# Editing a helical minibinder against Vps25

The binder covers a patch of Micromonas vacuolar protein-sorting-associated protein 25 (Vps25) formed by strands, their adjoining loops and part of a helix. It is a 70-residue minibinder that meets this surface with two helices. All structures and binding outcomes here come from computational prediction, and none is measured.

Target sequence: MAGAFAFPDFFEYPPYFTIQPTPETQRKQIELWKSLILRYCQHHKTHVLNLEEVDHPLFSNPRCDRKLSLDARRTLVDELAKGGGAEWLGSGRTRCVVLWRSVASWGEAMHAWACELGHQGTVVTVGEIADSREGPGGDFVGVDAEIVVRAARYLEATGKAAVLVGEGGDDTGVKFL

Starting binder: SSEREKIKEILRRIIRPLQIPIDGLRRLLKKLNASDGSEEIKKKEDETDKAILFLARPKDKVYKMLRALE

Residues numbered up to 70 below are the binder's, and those above 100 are the target's. Each round edits the parent, meaning the best design so far, and is compared with it.

## Round 1: R26→E

R26, in helix 1, lies against T122, hydrogen-bonds to the V123 backbone and forms a salt bridge with E128. If R26→E is introduced, the predicted verdict for binding is impairment. The model cannot place the variant reliably. Glutamate probably repels E128, and it cannot donate arginine's hydrogen bond. The parent stays.

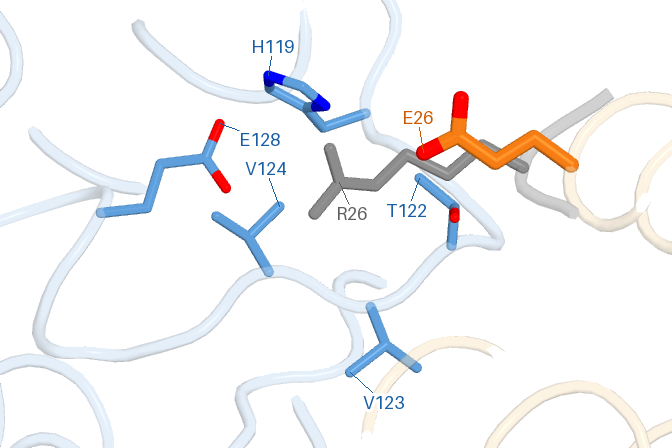
R26→E near target T122, V123 and E128, with the old side chain gray, the new one orange and target residues blue. Throughout, dashed lines are the polar contacts of just the one model drawn; a bond that most other predictions lack is treated as absent in the text.

## Round 2: K59→F

K59, in helix 2, rests against E128 and pairs with its charge. The predicted change in binding for K59→F is a decrease. No dependable pose emerges, plausibly because a neutral ring cannot replace the salt bridge. The edit is dropped.

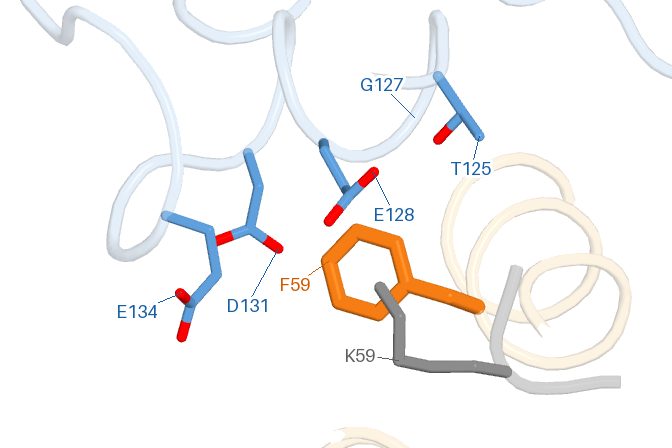
K59→F beside target E128, D131 and E134.

## Round 3: R26→A/L53→K

R26 reaches T122, V123 and E128, while L53 in helix 2 nestles against V123 and L164. With R26→A/L53→K built in, the target is expected to find the binder a far looser partner. The binding geometry becomes uncertain. Losing arginine's polar contacts and putting a charge on a nonpolar patch could each be responsible. Neither edit is kept.

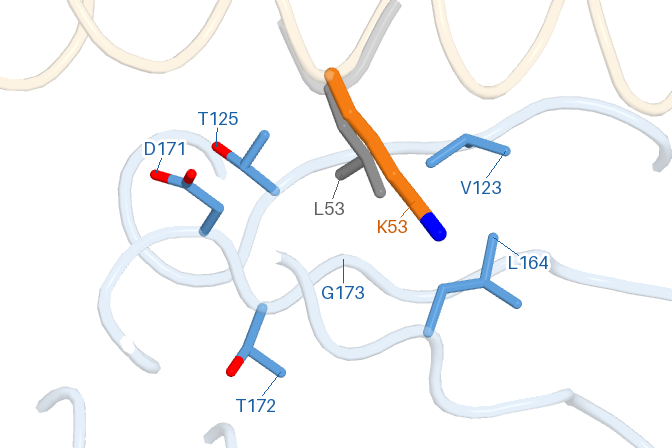
L53→K near target V123 and L164, with the variant overlaid on the parent's pose.

## Round 4: L29→I

L29, in helix 1, touches T122. The modelled complex bearing L29→I is about as tight as the parent's. Isoleucine keeps that contact, as suits so similar a side chain. Elsewhere K59 pairs with E134 and Y63 meets G127, without a clear benefit. The parent stays.

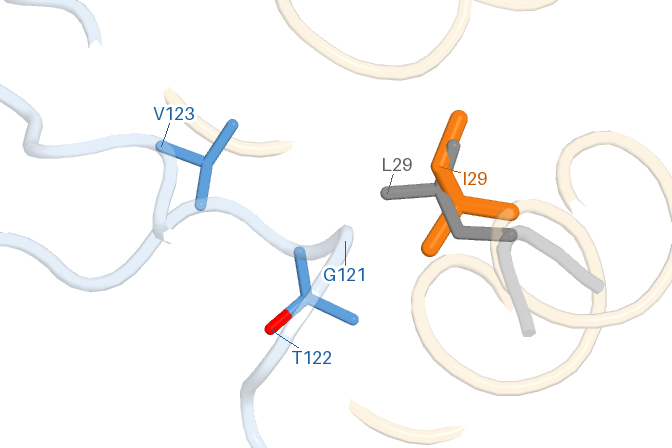
L29→I beside target G121, T122 and V123.

## Round 5: L53→R

This edit changes only the leucine that covers V123 and L164. The takeaway for L53→R is that predicted binding deteriorates sharply. The model settles on no trustworthy arrangement, which suggests that a long, charged side chain suits this nonpolar spot poorly. Leucine remains.

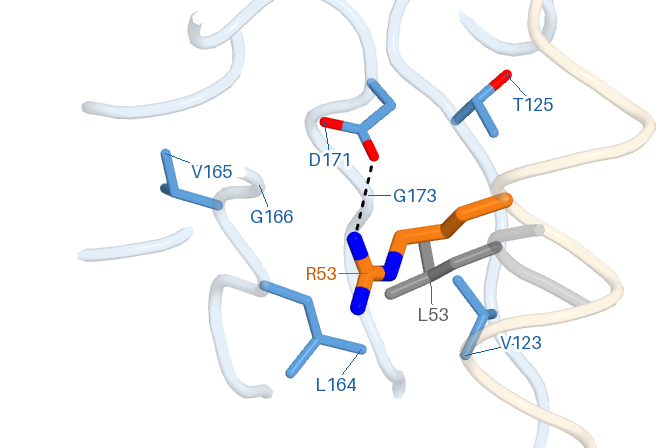
L53→R among target V123, L164 and D171.

## Round 6: R26→F

R26 bonds to both the V123 backbone and E128. The binder is modified through R26→F, and its predicted affinity falls steeply. Its position on the target is left unresolved. Phenylalanine offers bulk but neither a charge nor a hydrogen-bond donor, which probably matter more here. Arginine remains.

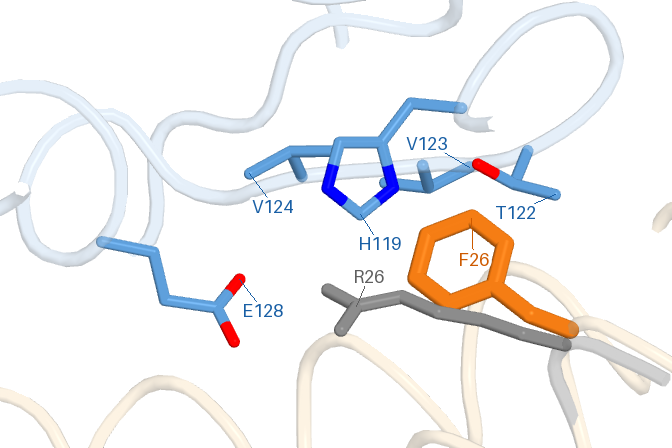
R26→F near target T122, V123 and E128, with the variant superposed on the parent's pose.

## Round 7: L53→F

L53 makes nonpolar contact with V123 and L164. If L53→F is introduced, the computed verdict is weaker binding. The variant has no reliable pose. Phenylalanine is also hydrophobic, so the site seems to care about shape as well. The edit is dropped.

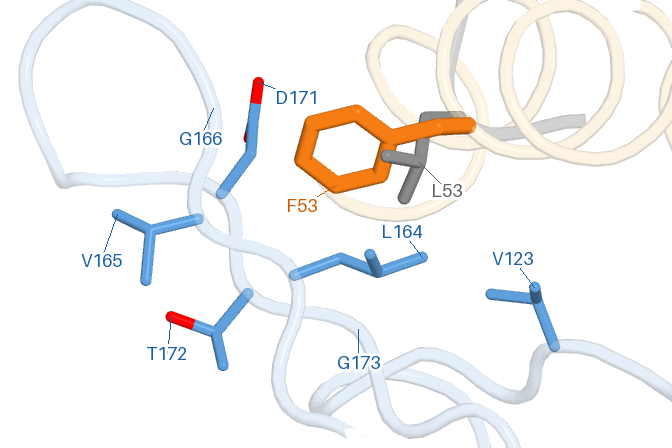
L53→F beside target V123, L164 and G173.

## Round 8: Y63→K

Y63, in helix 2, only grazes D131. For Y63→K, the predicted change in binding is an increase. Lysine forms salt bridges with D131 and E134 and lies along E134, which K59 now pairs with too. A flexible positive side chain likely suits this acidic loop better than a ring does. The variant becomes the parent.

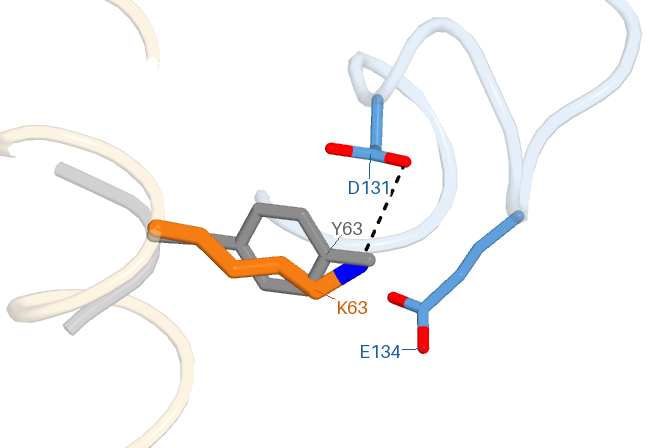
Y63→K beside target D131 and E134.

## Round 9: L53→F

The leucine against V123 and L164 is exchanged again, now with K63 present. With L53→F, the target is predicted to find this binder a much looser partner. The placement is again uncertain, so the added salt bridges apparently cannot make up for the change at 53. The parent stays.

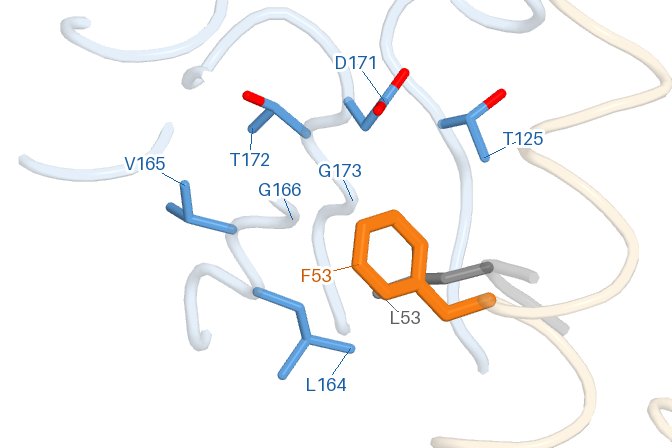
L53→F near target L164, G166 and D171.

## Round 10: K59→Q/K63→H

K59 pairs with E128 and E134, and K63 with D131 and E134. The complex bearing K59→Q/K63→H is predicted to be far looser than the parent's. No convincing pose is found. Glutamine is neutral and histidine mostly so, making lost charge pairing the likely cause, though each edit's share is unknown. Both lysines stay.

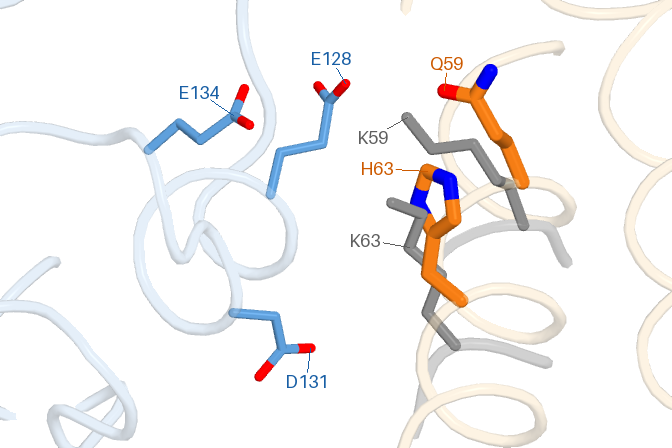
K59→Q/K63→H facing target E128, D131 and E134.

## Round 11: I52→S

I52, in helix 2, makes only slight contact with V123 in this parent. The takeaway for I52→S is a large drop in predicted binding. The model cannot seat the variant with confidence. So slight a contact does not explain this, and isoleucine may also support the binder's own fold. It is retained.

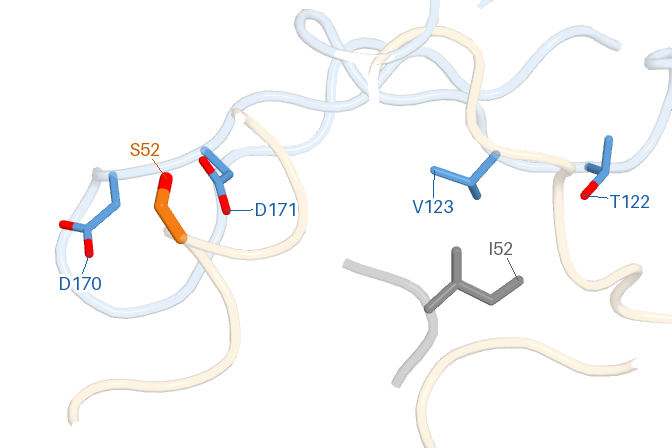
I52→S near target T122 and V123, with the variant overlaid on the parent's pose.

## Round 12: D49→Y/D60→N

In helix 2, D49 touches V123, L164 and K175, forming a salt bridge with the last. D60 hydrogen-bonds to T125 and touches G127. The binder is modified through D49→Y/D60→N, and its predicted affinity holds about steady. Y49 keeps the packing without the salt bridge, while N60 keeps its contacts and adds a hydrogen bond to the D170 backbone. The changes may offset each other, or both may matter little. Neither is carried forward.

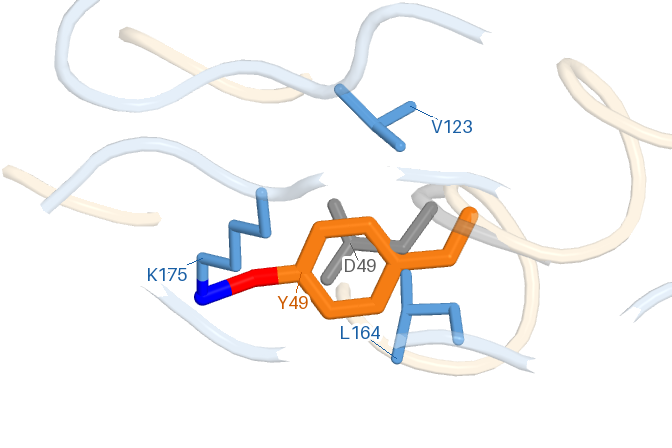
D49→Y beside target V123, L164 and K175.

## Round 13: L53→R/A56→V

L53 covers V123 and L164, and A56, a helical turn away, brushes T125. If L53→R/A56→V is introduced, the predicted verdict is severe impairment. The pose is unresolved. Arginine at 53 was very damaging alone in round 5, so little can be inferred about valine at 56. The parent stays.

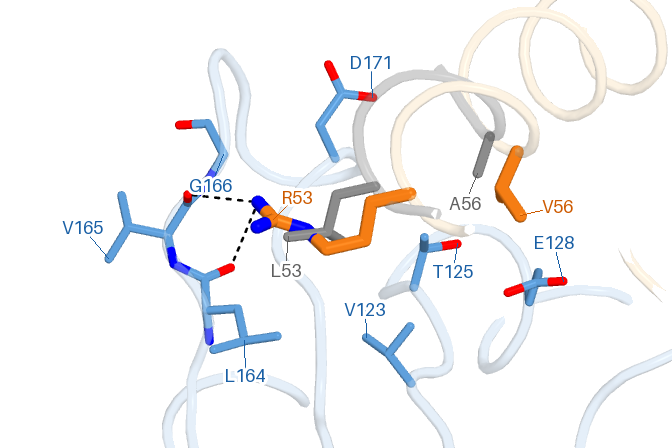
L53→R/A56→V near target V123, T125 and L164.

## Round 14: D49→I

D49 sits against V123 and L164 and pairs with K175. The computed change in binding for D49→I is an increase. I49 touches only K175, while L53 loses its contacts with V123 and L164 and K59 no longer rests against E128. These contacts do not explain the gain. Removing a charge from a partly nonpolar spot may help, though tyrosine brought no net gain alongside N60. The variant becomes the parent.

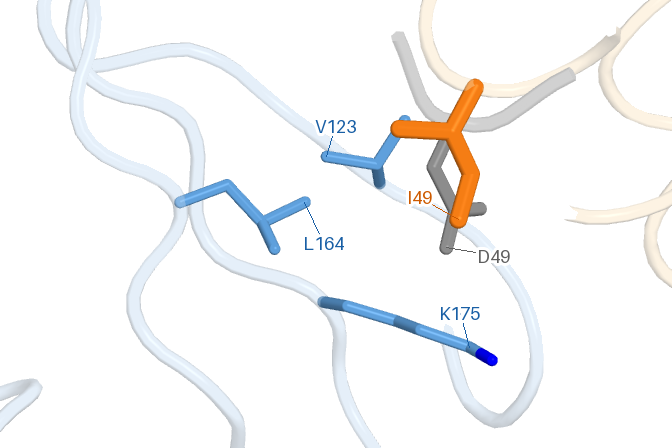
D49→I beside target V123, L164 and K175.

## Round 15: R26→H

R26 still engages T122, the V123 backbone and E128. With R26→H in place, the target is expected to find the binder a looser partner. Histidine keeps the T122 contact and the backbone hydrogen bond, but not the salt bridge. L29 and K30 lose contact with T122, and K30 with G118, although L53 regains V123 and R57 pairs with D170. Arginine's charge and reach both seem to matter, so it stays.

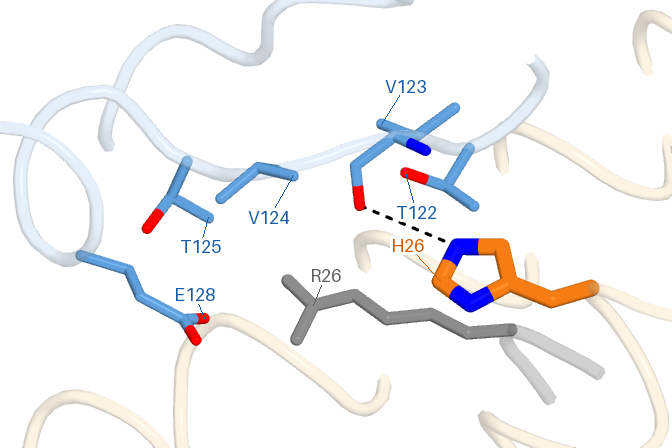
R26→H near target T122, V123 and E128.

## Round 16: L29→S/D60→N

L29 touches T122. D60 bonds to T125 and touches G127, but lies near the like charge of E134. The modelled complex bearing L29→S/D60→N is tighter than the parent's.

S29 hydrogen-bonds to T122 and the G121 backbone, while N33 loses its bond to that backbone. N60 keeps aspartate's contacts without the repulsion. K30 also meets G121, and L53 returns to V123 and L164. Both new hydrogen bonds and charge relief could help, and neither edit is tested alone. The pair is carried forward.

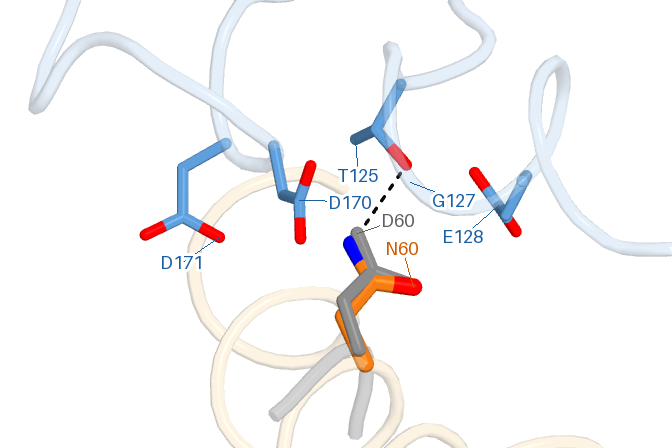
D60→N among target T125, G127 and E128.

## Round 17: K30→F/K64→Y

K30, in helix 1, bonds to the G118 backbone and lies across G121 and T122. K64, in helix 2, pairs with D170. The takeaway for K30→F/K64→Y is that predicted binding worsens greatly. F30 only skims G118, Q120 and G121, and Y64 has no lasting target contact. Among other shifts, R57 gains a bond to the D171 backbone and R67 loses one to S132. The lysines' lost polar contacts probably account for the drop, in unknown proportion. Both edits are dropped.

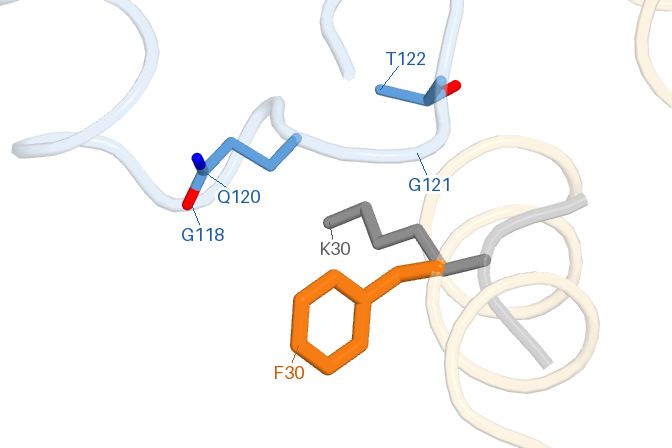
K30→F beside target G118, Q120 and G121.

## Round 18: L53→W

L53 again lies against V123 and L164. The binder is modified through L53→W, and its predicted affinity falls. Tryptophan spreads over L164, V165 and G166 and bonds to the D171 backbone, but leaves V123. Elsewhere, contacts shift and K64 loses its salt bridge with D170. The large ring seems to fit only by disturbing its neighbours, so the parent stays.

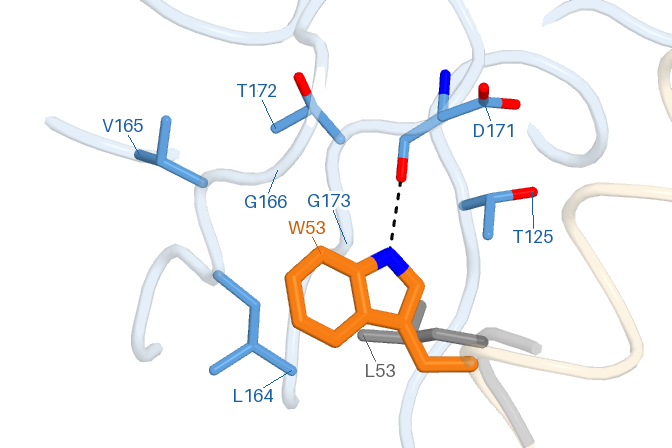
L53→W among target L164, V165, G166 and D171.

## The best design

The best design is the round 16 variant, carrying L29→S/D49→I/D60→N/Y63→K. It is predicted to bind far better than the start, with a confidently modelled interface.

Final binder: SSEREKIKEILRRIIRPLQIPIDGLRRLSKKLNASDGSEEIKKKEDETIKAILFLARPKNKVKKMLRALE

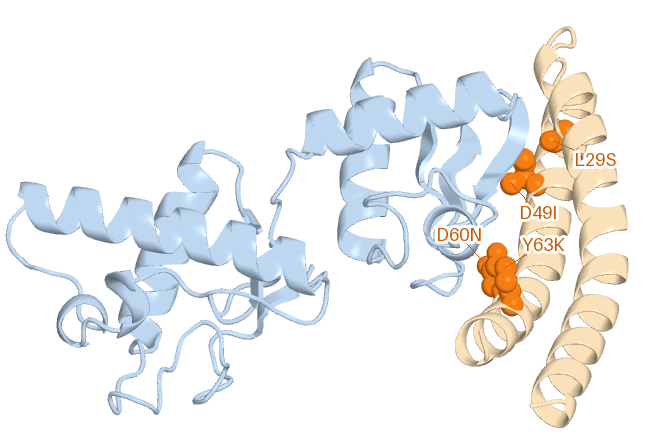
The final complex, with the target pale blue, the binder pale orange and side chains that differ from the start as orange spheres.

## What this target wants

Along the target's G121–T125 strand, the predictions favor arginine at binder position 26, which reaches both the V123 backbone and E128. Over V123 and L164 they favor aliphatic side chains: leucine at 53, with isoleucine at 52 and 49.

Toward the acidic E128, D131 and E134, they favor lysines at 59 and 63. Serine at 29 and asparagine at 60 are supported only as a pair, as are the lysines at 30 and 64.

The predictions argue against charged or aromatic residues at 53, serine at 52, and giving up the positive charge at 26 or 59. New contacts alone, like tryptophan's at 53, do not ensure better predicted binding.